# Tuning a nanobody against a plant HMA domain

A binding site made of a helix and a neighbouring strand poses a mixed chemical problem. On this target, an HMA domain-containing protein from Pentapetalae, the helix sets greasy leucine and methionine side chains among charged glutamate, arginine and lysine, while the strand offers backbone groups for hydrogen bonding. A binder has to cover the nonpolar surface without leaving polar groups buried and unpaired.

The target sequence: MKQKIVMEVSMNSEKCRLKAMKIALVTGVTSVAIEGADRSKVVVIGDGVDSANLAKSLRKKFCCANIETVQSLG

The starting nanobody: QVQLVESGGGSVQAGGSLRLSCAASGSDGMLAALGWFRQAPGKEREGVAALDRVLDRTYYADSVKGRFTVSLDNAKNTVYLQMNSLKPEDTALYYCAADRTYRVDFLGPENYAYWGQGTQVTVSA

Modelled complex:
Amino acid sequence: MKQKIVMEVSMNSEKCRLKAMKIALVTGVTSVAIEGADRSKVVVIGDGVDSANLAKSLRKKFCCANIETVQSLG
Amino acid sequence: QVQLVESGGGSVQAGGSLRLSCAASGSDGMLAALGWFRQAPGKEREGVAALDRVLDRTYYADSVKGRFTVSLDNAKNTVYLQMNSLKPEDTALYYCAADRTYRVDFLGPENYAYWGQGTQVTVSA
Repeated sequence: MKQKIVMEVSMNSEKCRLKAMKIALVTGVTSVAIEGADRSKVVVIGDGVDSANLAKSLRKKFCCANIETVQSLG
Repeated sequence: QVQLVESGGGSVQAGGSLRLSCAASGSDGMLAALGWFRQAPGKEREGVAALDRVLDRTYYADSVKGRFTVSLDNAKNTVYLQMNSLKPEDTALYYCAADRTYRVDFLGPENYAYWGQGTQVTVSA
């Protein structure tokens, strides 16, 4: 199942955004982008991605990492 | 907002070397991918070499492996392509490309939003 996962993550530097992107590159992920006006959204496109476990991994390094949406892309 | 300017192209004899440079400016965020592409007359643009800035990896087309090396100077925001053991089939217009989104196909030109004007490389037999 191909999915788009949007997570709100407290990131205050480009170094932090790079780290968040590295963490988000789990099995099944084909695309990771940083989005939002404040560049606080981590947007993942992938297949078979466990979004709850992904958010848990981000929370190990970022105090505030929450799933905003999970969308099936068909 | 991202501007890419290539330089270093020219004419060389087969077996020779050239080093291409691509200066990046105007970035207001991290570029996740940087790549070199080429297009010969009458052919489609093809990926040559690319840098994965997130996982610090490099990728090469099979036709250039062992001969070409891509590298980045972070301080100058300049990406290089060292081309050794050049062959006539390497003759092409070479483009620098960049993108902010990480995508797993680093040699796919459709995955890049920012492009330079190109620099010509001509290799004589």

Residues are numbered sequentially along each chain, not by an antibody scheme. Every structure and every effect on binding described here was predicted by computer, and none was measured.

At the start, the binder's M30, in CDR1, hydrogen-bonded through its backbone to target E14 and lay against L18 and M21. In CDR2, V54 covered target L18, M21, K22 and L25, and the binder's L55 also met L25. In CDR3, T101 touched target A33, Y102 rested on target L25 and V32, and V104 sat against target T30. Backbone hydrogen bonds joined Y102 to V32 and V104 to T30.

Each mutant was compared with the template, meaning the best design up to that point.

## G29->V

Changing G29 to valine in CDR1 was predicted to strengthen binding greatly. The glycine had only grazed target E14 and R39, whereas valine settled against R39. The added contact may have helped, as may the stiffening that comes from replacing glycine in a loop. This mutant became the template.

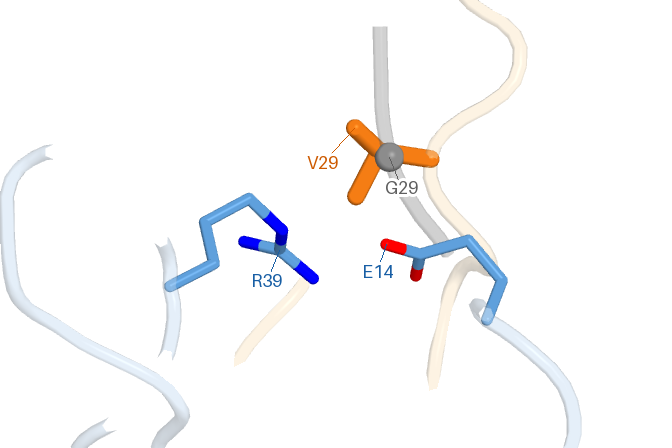
G29->V beside target E14 and R39, with the old residue in gray, the new side chain in orange and target residues in blue. Dashes in these pictures mark polar contacts in a single prediction; the text follows the consensus of the predictions, so the two can differ.

## V104->Q

With V104->Q in CDR3, predicted binding was reduced. Glutamine kept both the backbone hydrogen bond and the contact with target T30, so the contacts did not explain the loss. One possibility is that valine, a beta-branched residue, better supported the extended backbone needed to pair with a strand.

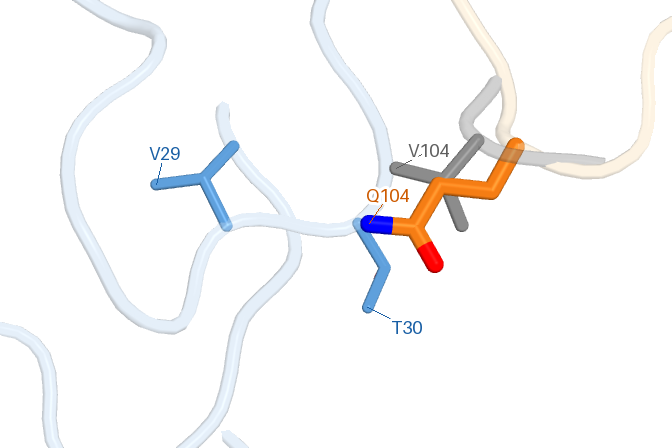
V104->Q with target V29 and T30.

## M30->Y

The CDR1 change M30->Y was expected to reduce affinity. In the template, methionine touched target E14 and hydrogen-bonded to it through the backbone. Tyrosine lay against target L18 and M21 instead, and this hydrophobic contact apparently did not make up for leaving E14.

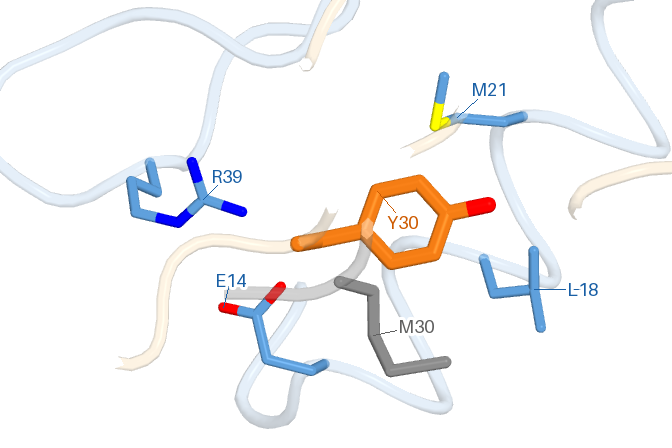
M30->Y among target E14, L18, M21 and R39.

## V104->H

Histidine in place of V104 was predicted to weaken binding. It still touched target T30, but the backbone hydrogen bond to that residue gave way to a bond with the backbone of target V29. Since glutamine had kept the original bond and also fared worse, the shape of valine itself probably mattered.

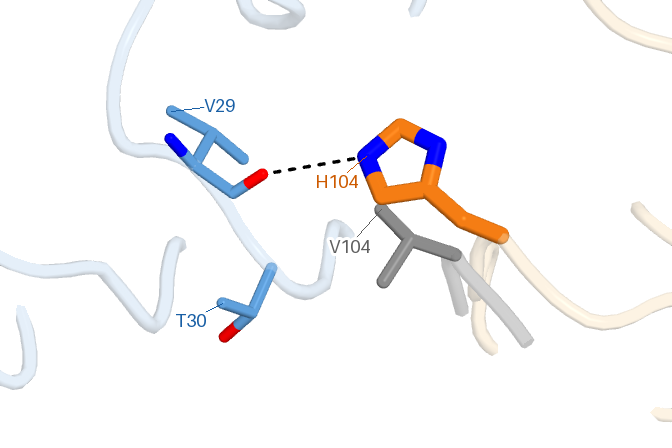
V104->H next to target V29 and T30.

## L55->M/V104->N

Together, L55->M and V104->N were predicted to destabilize the complex severely. In CDR2, methionine met target K22 and L25 just as leucine had, and the binder's M30 gained contact with target M21. Asparagine stayed against target T30 but lost the backbone hydrogen bond. The earlier mutants made position 104 the likelier cause, though neither change was tested alone.

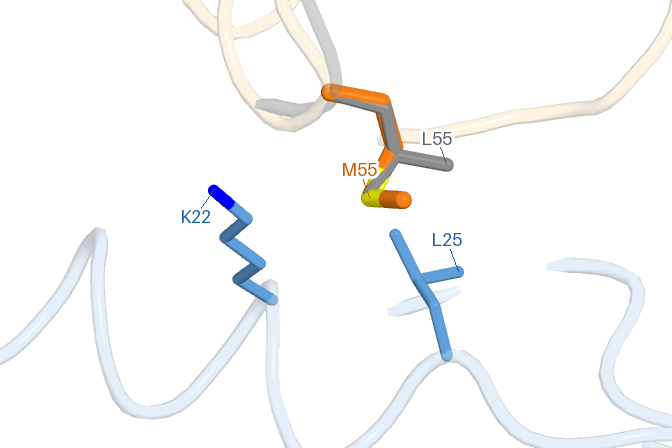
L55->M with target K22 and L25.

## Y102->F

Predicted binding was sharply reduced by Y102->F, which removed just a hydroxyl group from CDR3. Phenylalanine retained the contact with target L25 and the backbone hydrogen bond to target V32, but no longer nestled against V32. The hydroxyl may have helped seat the ring, or suited a partly exposed location.

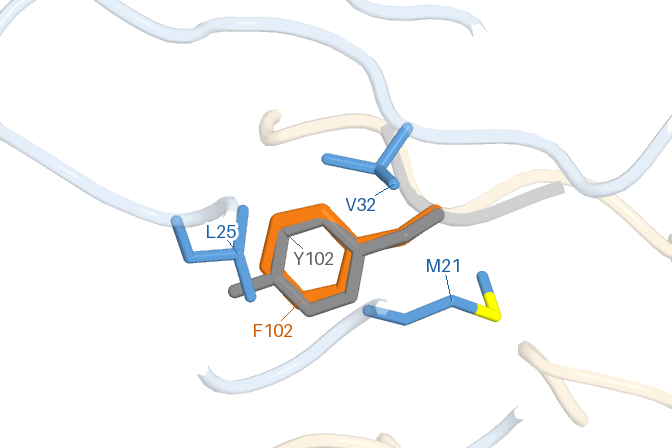
Y102->F near target M21, L25 and V32.

## T101->V

T101->V left predicted binding essentially unchanged. Threonine and valine have nearly the same shape, and both rested on target A33, suggesting that the hydroxyl at this CDR3 position contributed little. The template kept its threonine.

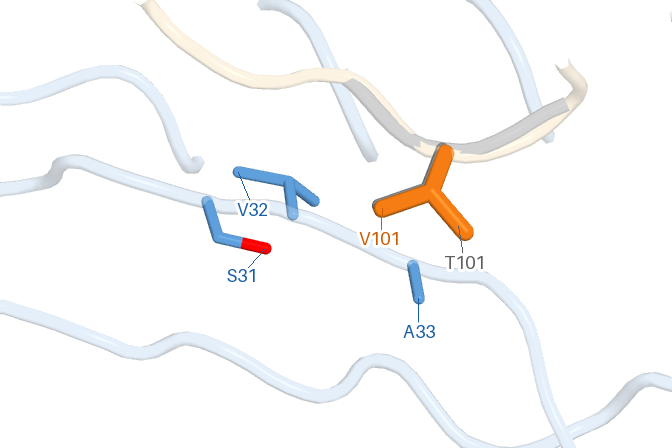
T101->V alongside target S31, V32 and A33.

## M30->R/T101->L

The pair M30->R/T101->L was expected to reduce affinity greatly. M30 had engaged target E14 and T101 had touched target A33, but the mutant could not be placed reliably on the target. There were therefore no new contacts to interpret, and the loss could not be assigned to either change.

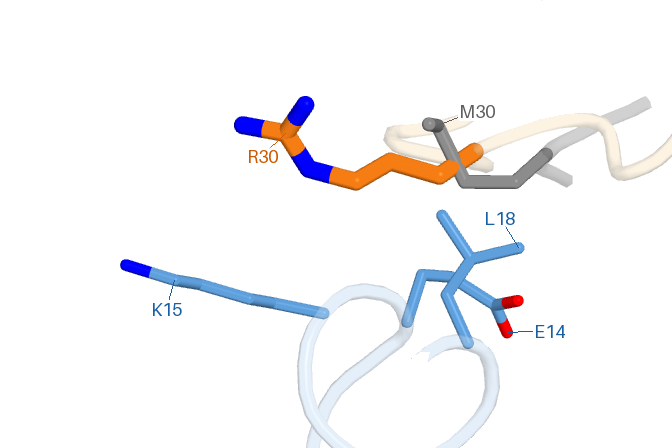
M30->R with target E14, K15 and L18.

## V29->F/L55->S

Combining V29->F with L55->S was predicted to weaken binding markedly. Phenylalanine kept valine's contact with target R39, while serine gave up leucine's hold on target K22 and L25 and only brushed the latter. K22 gained a backbone hydrogen bond from the binder's V54 and a salt bridge with its D56. These polar gains apparently failed to offset the lost nonpolar cover, the bulk at position 29, or both.

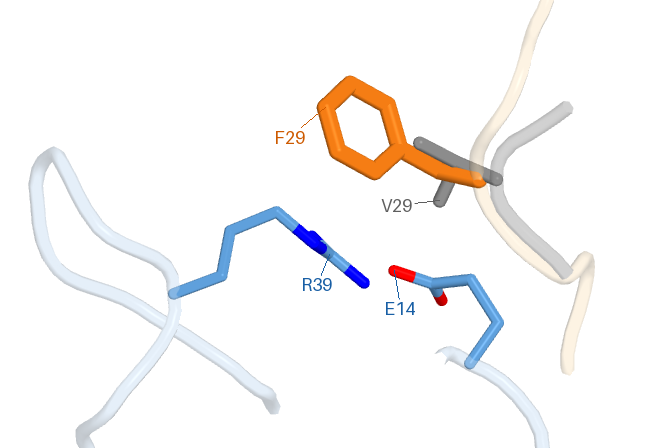
V29->F beside target E14 and R39.

## Y102->W

Predicted binding was improved by Y102->W. Tryptophan preserved the contact with target L25 and the backbone hydrogen bond to target V32, and leaned on T30 where tyrosine had leaned on V32. The binder's M30 also picked up target M21.

Tryptophan and tyrosine both extend further than phenylalanine and both carry a polar group, so either feature could explain the order of the three rings. W102 joined V29 in the template.

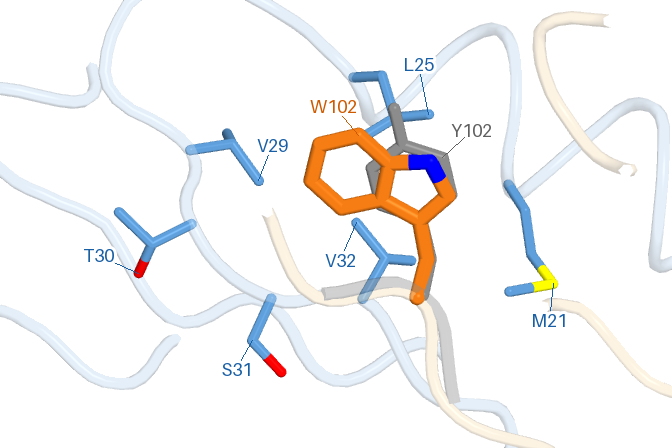
Y102->W with target M21, L25 and the stretch from V29 to V32.

## D28->S/V29->G

With D28->S and V29->G in CDR1, predicted binding was about unchanged. Serine, like aspartate, hardly reached target E14, and glycine traded valine's contact with target R39 for a glancing approach to E14 and R39.

This was surprising, given the large effect of G29->V earlier. Perhaps W102 had made the valine less important, or S28 compensated for its removal. The template retained D28 and V29.

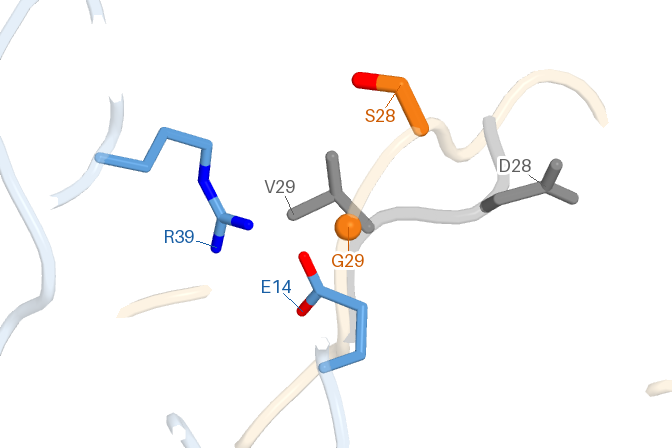
D28->S/V29->G near target E14 and R39.

## D28->E

Lengthening D28 to glutamate made no appreciable difference to predicted binding. Both acidic side chains sat at the fringe of the interface, scarcely meeting target E14, so the extra methylene seemed to have little to act on. The change was not kept.

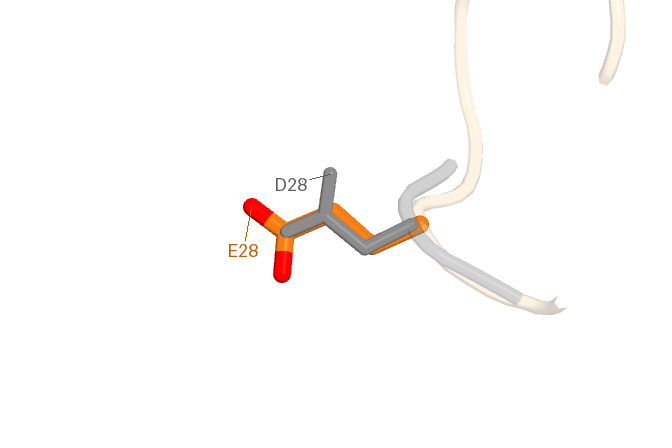
D28->E, with no target residue close enough to be drawn.

## D28->E/W102->Q

The mutant D28->E/W102->Q was predicted to destabilize the complex greatly, and it yielded no trustworthy bound arrangement. Because D28->E alone had been neutral on the same template, the loss pointed to W102->Q. A flexible, polar glutamine presumably could not replace the broad ring that had covered target L25 and T30.

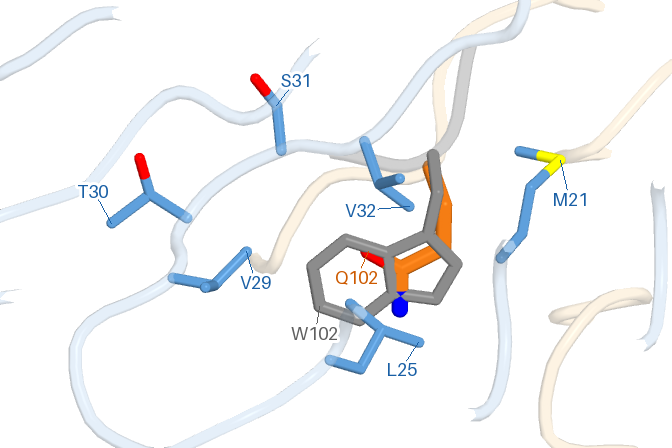
W102->Q with target M21, L25 and residues V29 to V32.

## L55->I/R103->Q

L55->I in CDR2, paired with R103->Q in CDR3, was expected to reduce affinity. Leucine had pressed against target L25, while isoleucine only skimmed K22 and L25. Position 103 stayed marginal to target T30 and S31 with either side chain. Looser contact at position 55 was a plausible cause, but removing the arginine's charge could also have contributed.

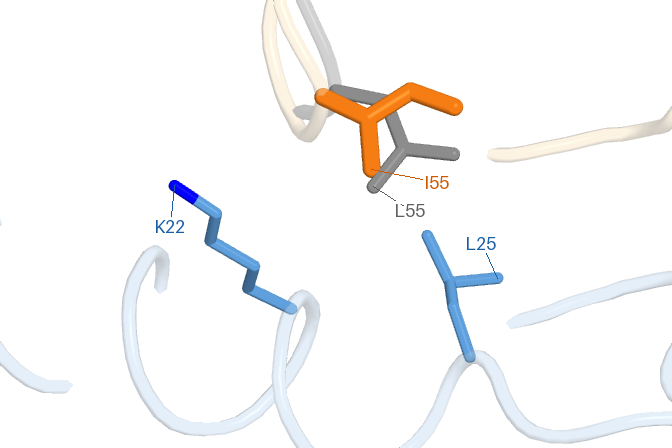
L55->I next to target K22 and L25.

## V54->I

Predicted binding was effectively unchanged after V54->I in CDR2. Isoleucine held on to target M21, K22 and L25 but lost L18, and the binder's M30 slipped away from target M21. The larger side chain seemed to be accommodated without benefit, and valine stayed in the template.

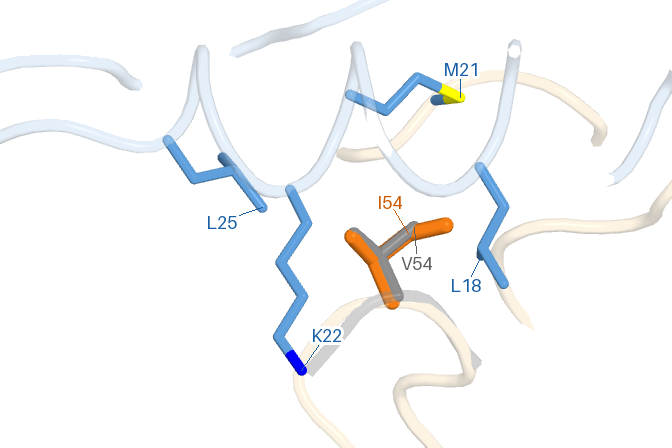
V54->I among target L18, M21, K22 and L25.

## L55->R

Replacing L55 with arginine was predicted neither to strengthen nor to weaken binding noticeably. Arginine lay against target L25 as leucine had. Its long hydrocarbon stem probably supplied that contact while the charged tip stayed in water. The template kept leucine.

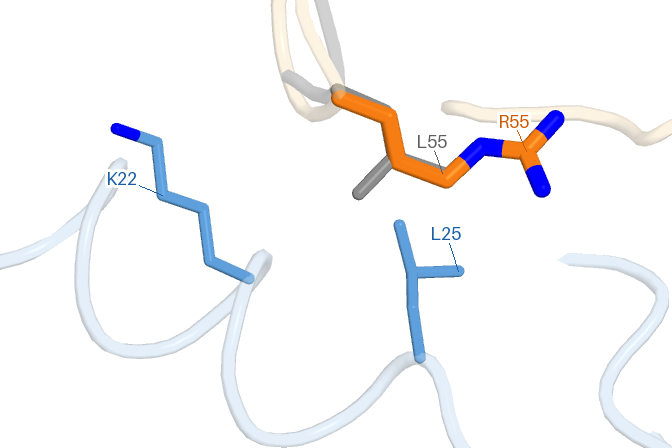
L55->R beside target K22 and L25.

## A32->V/G108->R

The combination of A32->V in CDR1 and G108->R in CDR3 was expected to enhance affinity. Valine made firm contact with target M21, which alanine had hardly reached, while position 108 had no persistent contact with the target before or after.

Nearby contacts shifted too. The binder's R53 gained a salt bridge with target E14 and a contact with L18, its M30 moved from target M21 to R17, and its V54 let go of target L18. Better filling of the space beside M21 was the simplest explanation, but an indirect effect of R108 could not be excluded. Both changes were carried forward.

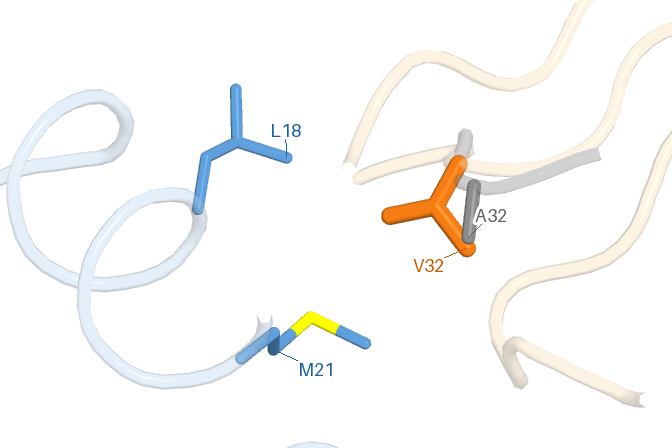
A32->V with target L18 and M21.

## G29->V/A32->V/Y102->W/G108->R

That mutant was the best design overall. Its predicted binding was greatly improved over the starting nanobody, and its interface was modelled with confidence.

The final sequence: QVQLVESGGGSVQAGGSLRLSCAASGSDVMLVALGWFRQAPGKEREGVAALDRVLDRTYYADSVKGRFTVSLDNAKNTVYLQMNSLKPEDTALYYCAADRTWRVDFLRPENYAYWGQGTQVTVSA

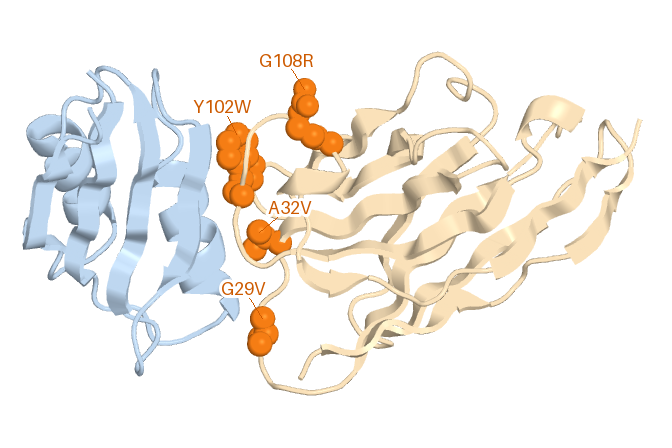
The whole final complex, with the target in pale blue, the binder in pale orange and the side chains that differ from the start as orange spheres.

## What this target wants from a binder

Along the strand, the predictions favored a CDR3 that paired its backbone with target T30 and V32. Binder position 102 needed a large aromatic ring that also reached target L25: tryptophan did best, followed by tyrosine, with phenylalanine and glutamine far behind. At position 104, compact valine was preferred to the polar replacements tried. Position 101 accepted threonine or valine against target A33.

Along the helix and the loop after it, the predictions favored modest hydrophobic side chains. Valine or isoleucine at binder position 54 covered target M21, K22 and L25, and either leucine or arginine at 55 maintained contact with L25. Methionine was the best residue tried at binder position 30. The best design also set its V32 against target M21 and paired its R53 with target E14, although those contacts arrived together with R108. Valine at binder position 29 helped greatly in one background but appeared dispensable in another, and position 28 was tolerant.

The changes to avoid, by these predictions, were shrinking or removing the ring at 102, making 104 polar and putting tyrosine at 30. Arginine at 30 and residues at 55 that drew back from target L25 also warranted caution, though they were seen only alongside other changes.